# A minibinder against an iron-transport ATP-binding protein

The target was the ATP-binding protein of an iron complex transport system from Bacillota. Proteins of this family use ATP to drive transport across the cell membrane.

Target sequence: MKKNLEILSAENIHVKYKEKAVLKDLTLNIKKGRVVSIIGPNGSGKTTLIRTLSRNIKPEKGLVLMNGKNIFSLNTKKVAKEMAVLMQVRSCPNDIIVRDLISYGRFAHKEWWQGKETKDQEVIEWTMERTRTKVFEDRPIGALSGGEMQRVWIAMALAQKPQVLILDEPTTYLDICHQLEILELVKSLNRTEGITVVMVLHDINQASRYSDEILVMKEGEIYIQGTPKDVITKEVIKEVFSVDARVHYCDQTGMPLCYPDKVV

The site centred on a helical stretch of the target running from D100 to A108 and bearing the aromatic residues Y104 and F107. Around it lay helical K77 and A80, a loop containing P93 and I96, and a loop containing K110, W112 and W113. The binder was an 87-residue helical miniprotein that faced this surface mainly through helices 2 and 4 and their adjoining loops.

Starting binder: MVEEIVKKLKEVLENMSDFKEALKKAKEFFELLKENPTDEVEKAVVEVLKKAPSYSPIVENFLLGALSSSNDEKFKSFLERILDRVY

All structures and binding effects here were computed rather than measured, and may be mistaken. Each mutant was made from, and compared with, the best design up to that point, called the baseline.

## The target's Y104 face and the flanking loops

Changing F to V at position 19, together with Y to Q at position 87, gave a mutant predicted to outperform the starting binder. In binder helix 2, F19 had lain against target D100, S103, Y104 and F107, and the smaller V19 kept all of these but S103. At the binder's C terminus, Q87 rested against target N56, which the tyrosine had only grazed. A compact side chain apparently sufficed at position 19, though neither change was tested alone. Both were carried forward.

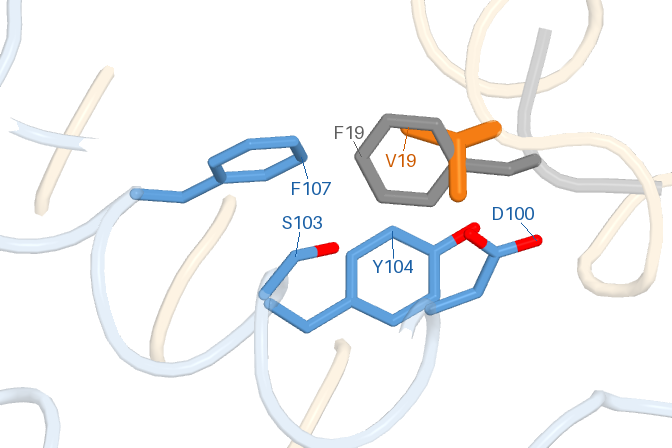
F to V at position 19 beside target D100, S103, Y104 and F107, with the old side chain gray, the new one orange and target residues blue. These views use one predicted model apiece and draw its polar contacts as dashes; the description keeps to bonds found in a majority of the models.

For the mutant with S to E at position 69, predicted affinity held steady. In the binder loop after helix 4, S69 had hydrogen-bonded to target W113 and lain against it. Glutamate kept the packing without the bond, while binder L23 lost touch with target W112. These losses seemed to cost little, and the baseline stayed as it was.

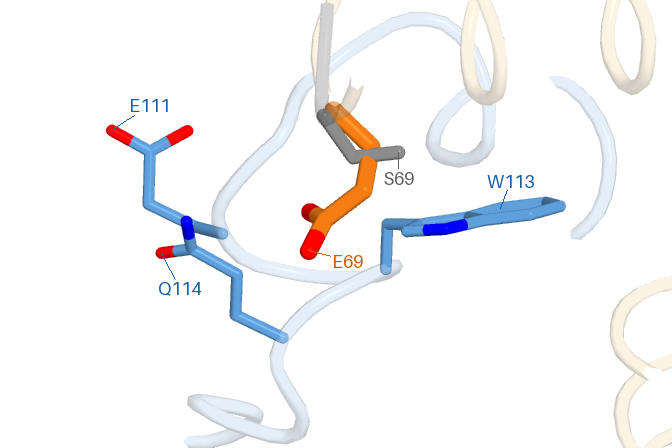
S to E at position 69, with target E111, W113 and Q114.

Engineered into the baseline, M to V at position 16 tightened modelled binding. In the binder loop before helix 2, methionine had touched target I96 and Y104. Valine packed only against I96 but retained the backbone hydrogen bond to Y104. A short, branched residue may have steadied the loop, since the contacts alone did not explain the gain. This mutant became the baseline.

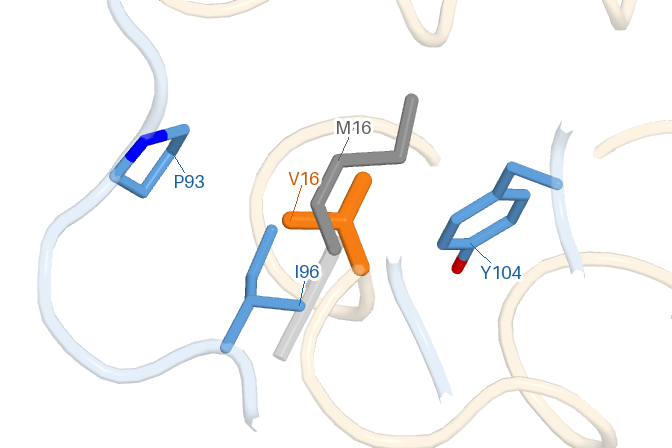
M to V at position 16, with target P93, I96 and Y104.

## Binder helix 4 and its surroundings

Predicted binding by the mutant with S to Q at position 68 trailed that of the baseline. Just beyond helix 4, binder S68 had hydrogen-bonded to the backbone of target A108. Glutamine still lay against target K77 but lost that bond, and the one between binder E80 and target T76 also disappeared. The longer side chain probably overshot a partner that suited serine's reach. The change was dropped.

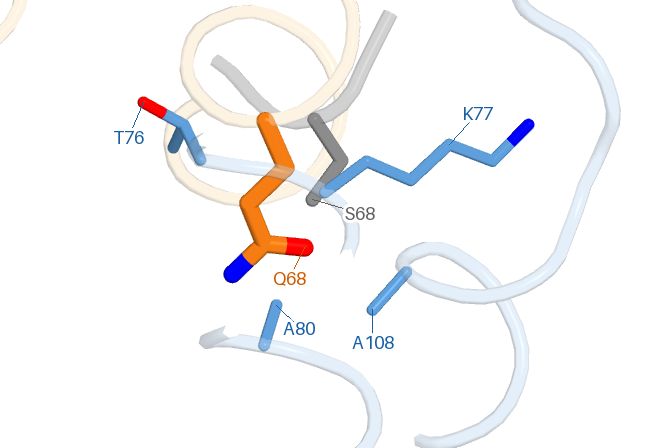
S to Q at position 68 near target T76, K77, A80 and A108, with the old binder superimposed on the new pose.

With P to S at position 57 and I to S at position 58, the baseline remained by far the better binder in the prediction. In binder helix 4, P57 had rested on target R90, W153 and M156, and I58 on L101 and Y104. The mutant could not be placed reliably on the target, so its contacts were unknown. Small polar serines plausibly left this largely hydrophobic patch poorly covered, although the loss could not be divided between them. Neither was kept.

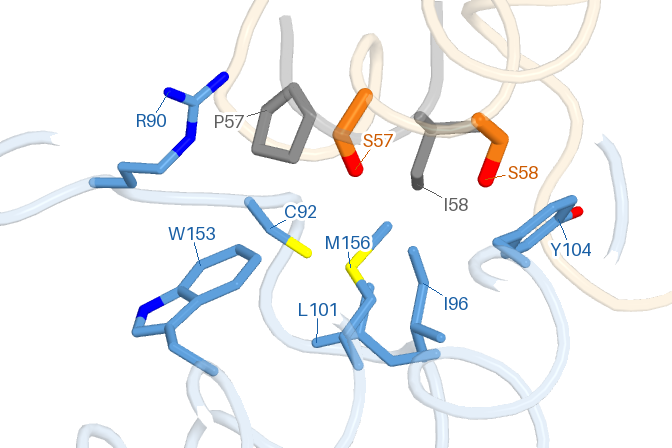
P to S at position 57 and I to S at position 58, superimposed on the earlier design's pose, with target residues including R90, L101, Y104, W153 and M156.

For the mutant combining A to V at position 22 with Q to Y at position 87, computed affinity declined. In binder helix 2, V22 pressed on target Y104, which alanine had scarcely reached, and the restored Y87 formed a backbone hydrogen bond with target N56. However, binder V19, L23 and K27 lost contacts with target W112 and W113. Extra bulk at position 22 may have shifted the helix, but its effect was not isolated. Both changes were discarded.

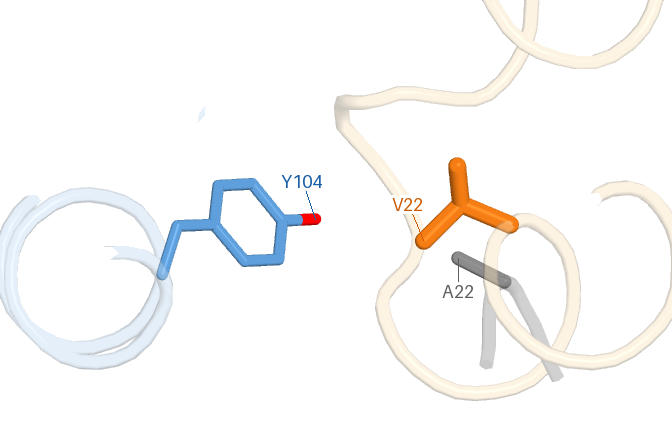
A to V at position 22, with target Y104.

Introducing L to F at position 64 loosened predicted binding. In binder helix 4, leucine had sat against target A80 and A108, and phenylalanine extended this to T76. Elsewhere, binder K27 lost its hydrogen bond to the backbone of target W113, and binder P57 parted from target R90. The rigid ring may have fitted the two alanines less well, disturbing the wider interface. Leucine stayed.

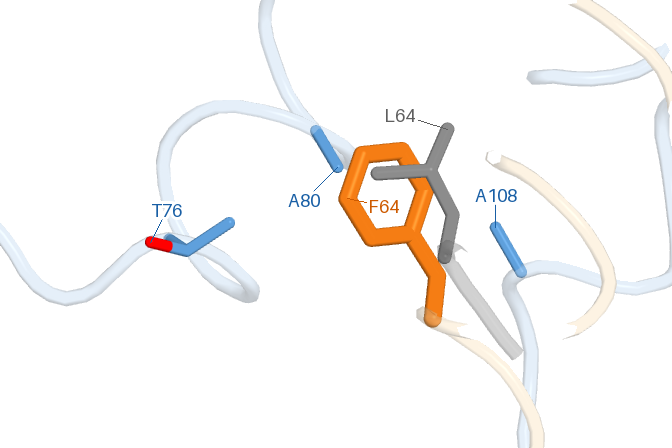
L to F at position 64, with target T76, A80 and A108.

Modelled binding by the mutant with Y to L at position 55 and A to F at position 66 fell short of the baseline's. Both positions lay in binder helix 4. L55 touched target P93, as tyrosine had, while F66 found no lasting partner where alanine had brushed target W113. Aromatic rings often stack well on proline, so leucine may have been a poorer match, or F66 may have added unhelpful bulk. The contacts did not settle the matter, and both changes were dropped.

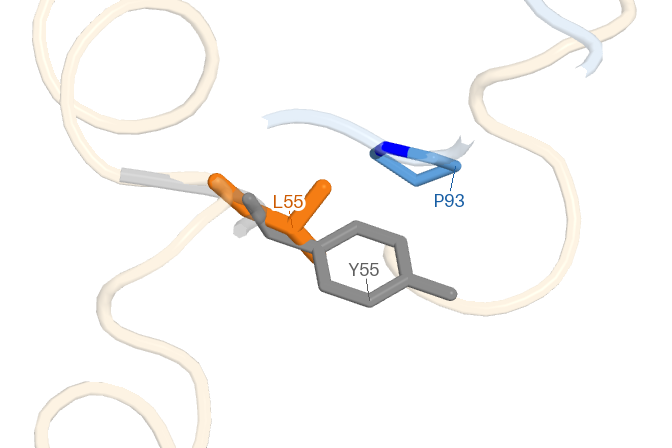
Y to L at position 55, with target P93.

When L to I at position 23 was paired with L to E at position 64, the baseline was again predicted to be the better binder. In binder helix 2, I23 stayed on target F107 and exchanged W113 for W112. Binder E64 kept target A108 but lost A80, and the bond from binder E80 to target T76 vanished. A carboxylate probably suited the nonpolar alanines poorly, though I23 may have contributed. Neither change was retained.

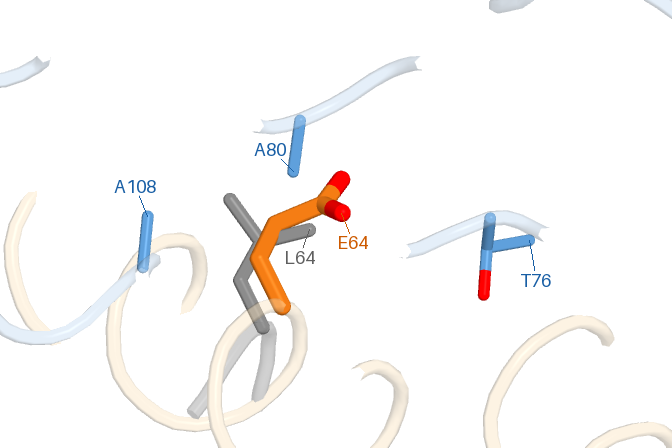
L to E at position 64, with target T76, A80 and A108.

## Target F107 and the tryptophan loop

For the mutant with F to Y at position 62, predicted affinity fell steeply. In binder helix 4, F62 had nestled against target Y104 and F107, whereas the tyrosine mutant yielded no trustworthy binding arrangement. The only chemical difference was a hydroxyl group, which may have lacked either room or a hydrogen-bonding partner among these rings. The baseline was unchanged.

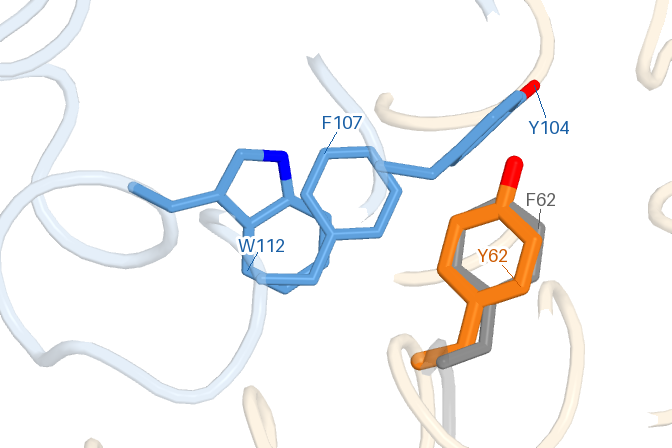
F to Y at position 62, with target Y104, F107 and W112.

Built into the baseline, L to E at position 23 strengthened predicted binding. Leucine had rested on target F107 and W113. Glutamate lay along F107 and W112, hydrogen-bonded to W112 and formed a salt bridge with target K110. Binder K27 moved from W113 to W112, where binder F30 joined it. Glutamate seemed to suit this border, its methylene groups meeting the rings while its charged tip found polar partners. This mutant became the baseline.

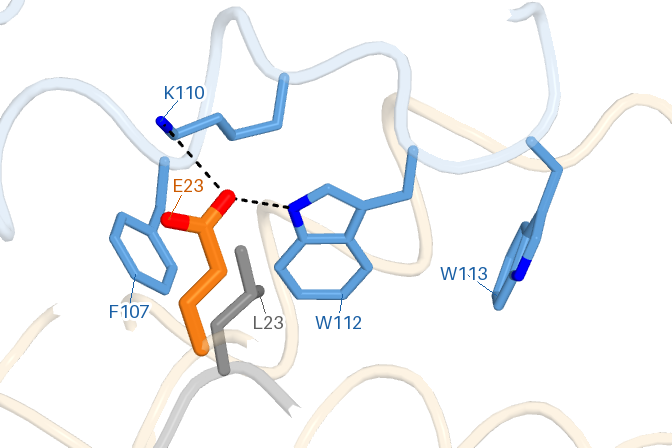
L to E at position 23, with target F107, K110, W112 and W113.

Computed binding by the mutant with F to M at position 62 and S to E at position 69 resembled that of the baseline. Binder M62 kept target Y104 and F107 and also reached W112. Binder S69 had by now been hydrogen-bonded to the backbone of target K110 and W112 and packed against E111, W112 and W113, whereas E69 merely skimmed N75. The level result could have meant two small effects or two opposing ones. The pair was not adopted.

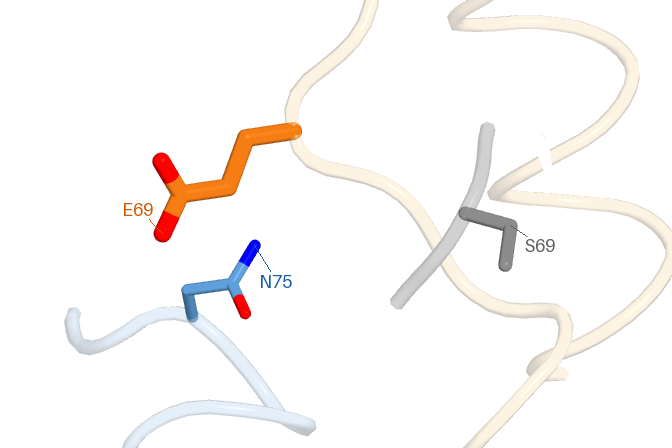
S to E at position 69 near target N75, with the old binder superimposed on the new pose.

With F to M at position 62 alone, the baseline was predicted to remain the better binder. Methionine again added target W112 to Y104 and F107, while binder S17 lost contact with target I96. In this setting, the flexible chain may not have made up for the lost aromatic ring. The change was set aside.

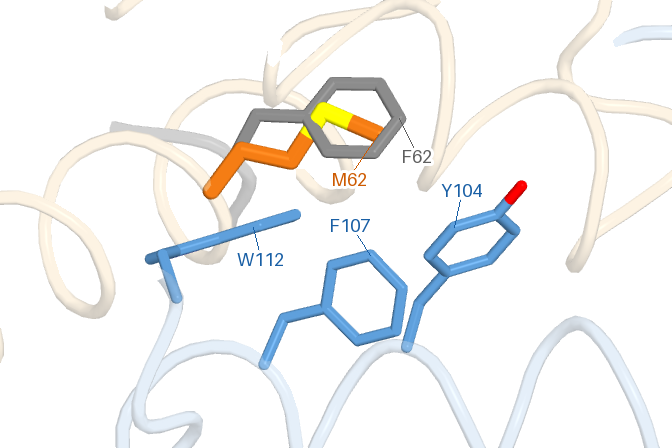
F to M at position 62, with target Y104, F107 and W112.

For the mutant with S to E at position 69 alone, predicted affinity improved. Glutamate gave up serine's bonds to the target's tryptophan loop and only grazed Q114, so its own contacts did not explain the gain. Nearby, binder L64 gained a backbone hydrogen bond with target K77, binder A66 met target W112, and binder E23 settled against target K110, suggesting an indirect benefit. The same change had been neutral before V16 and E23 were present, and it had apparently offset M62 in the double mutant. E69 joined the baseline.

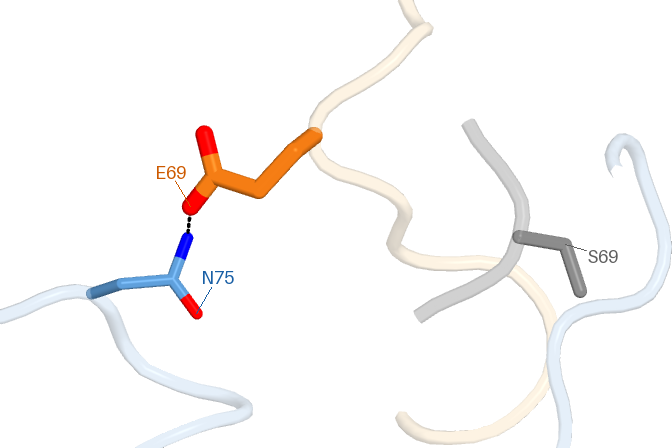
S to E at position 69 beside target N75, with the old binder superimposed on the new pose.

Engineered together into this baseline, A to G at position 22 and F to M at position 62 tightened modelled binding. Binder G22, like alanine, hardly reached target Y104, and M62 covered Y104 and F107 as phenylalanine had. Binder V19 gained a backbone hydrogen bond with target D100. Removing a methyl group may have let helix 2 settle differently around the methionine, but glycine was never tested alone, and M62 had been unfavourable in the preceding baseline. Both changes were kept.

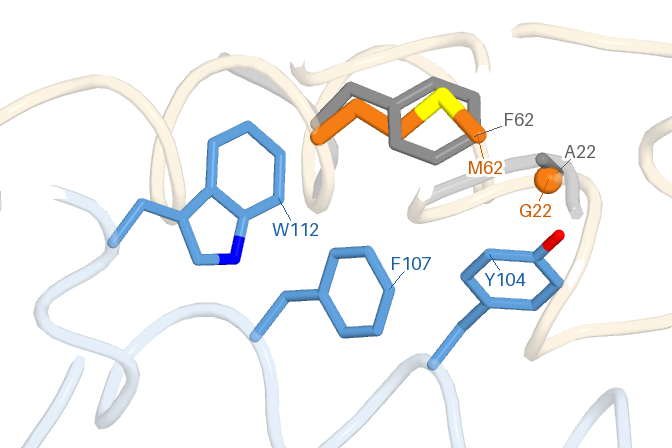
F to M at position 62 and A to G at position 22, with target Y104, F107 and W112.

## The whole interface

That mutant was the best design overall, with a confidently modelled interface and far stronger predicted binding than the starting binder. It differed from the start in carrying V16, V19, G22, E23, M62, E69 and Q87.

Final binder: MVEEIVKKLKEVLENVSDVKEGEKKAKEFFELLKENPTDEVEKAVVEVLKKAPSYSPIVENMLLGALSESNDEKFKSFLERILDRVQ

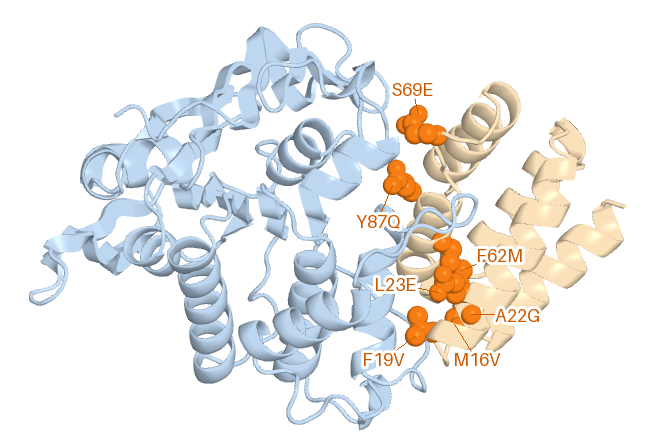
The final complex, with the target pale blue, the binder pale orange and side chains that differ from the start shown as orange spheres.

The predictions favoured a nonpolar centre over target L101, Y104, F107 and W153, supplied by binder V19, P57, I58 and M62. Position 62 took phenylalanine or, alongside G22 and E69, methionine. Compact residues were preferred at binder positions 16, 19 and 22, although the evidence for the latter two came from paired changes. Leucine at position 64 suited target A80 and A108.

At the rim, the predictions favoured glutamate at binder position 23, paired with target K110 and W112, and a short serine at position 68. Glutamate at position 69 helped only in some backgrounds. They argued against serines at positions 57 and 58 together, tyrosine at 62, glutamine at 68 and phenylalanine at 64, and less directly against glutamate at 64 and valine at 22. Added contacts alone were a poor guide: the favoured designs matched nonpolar side chains to the target's aromatic face and placed charge where a partner lay within reach or the target was barely touched.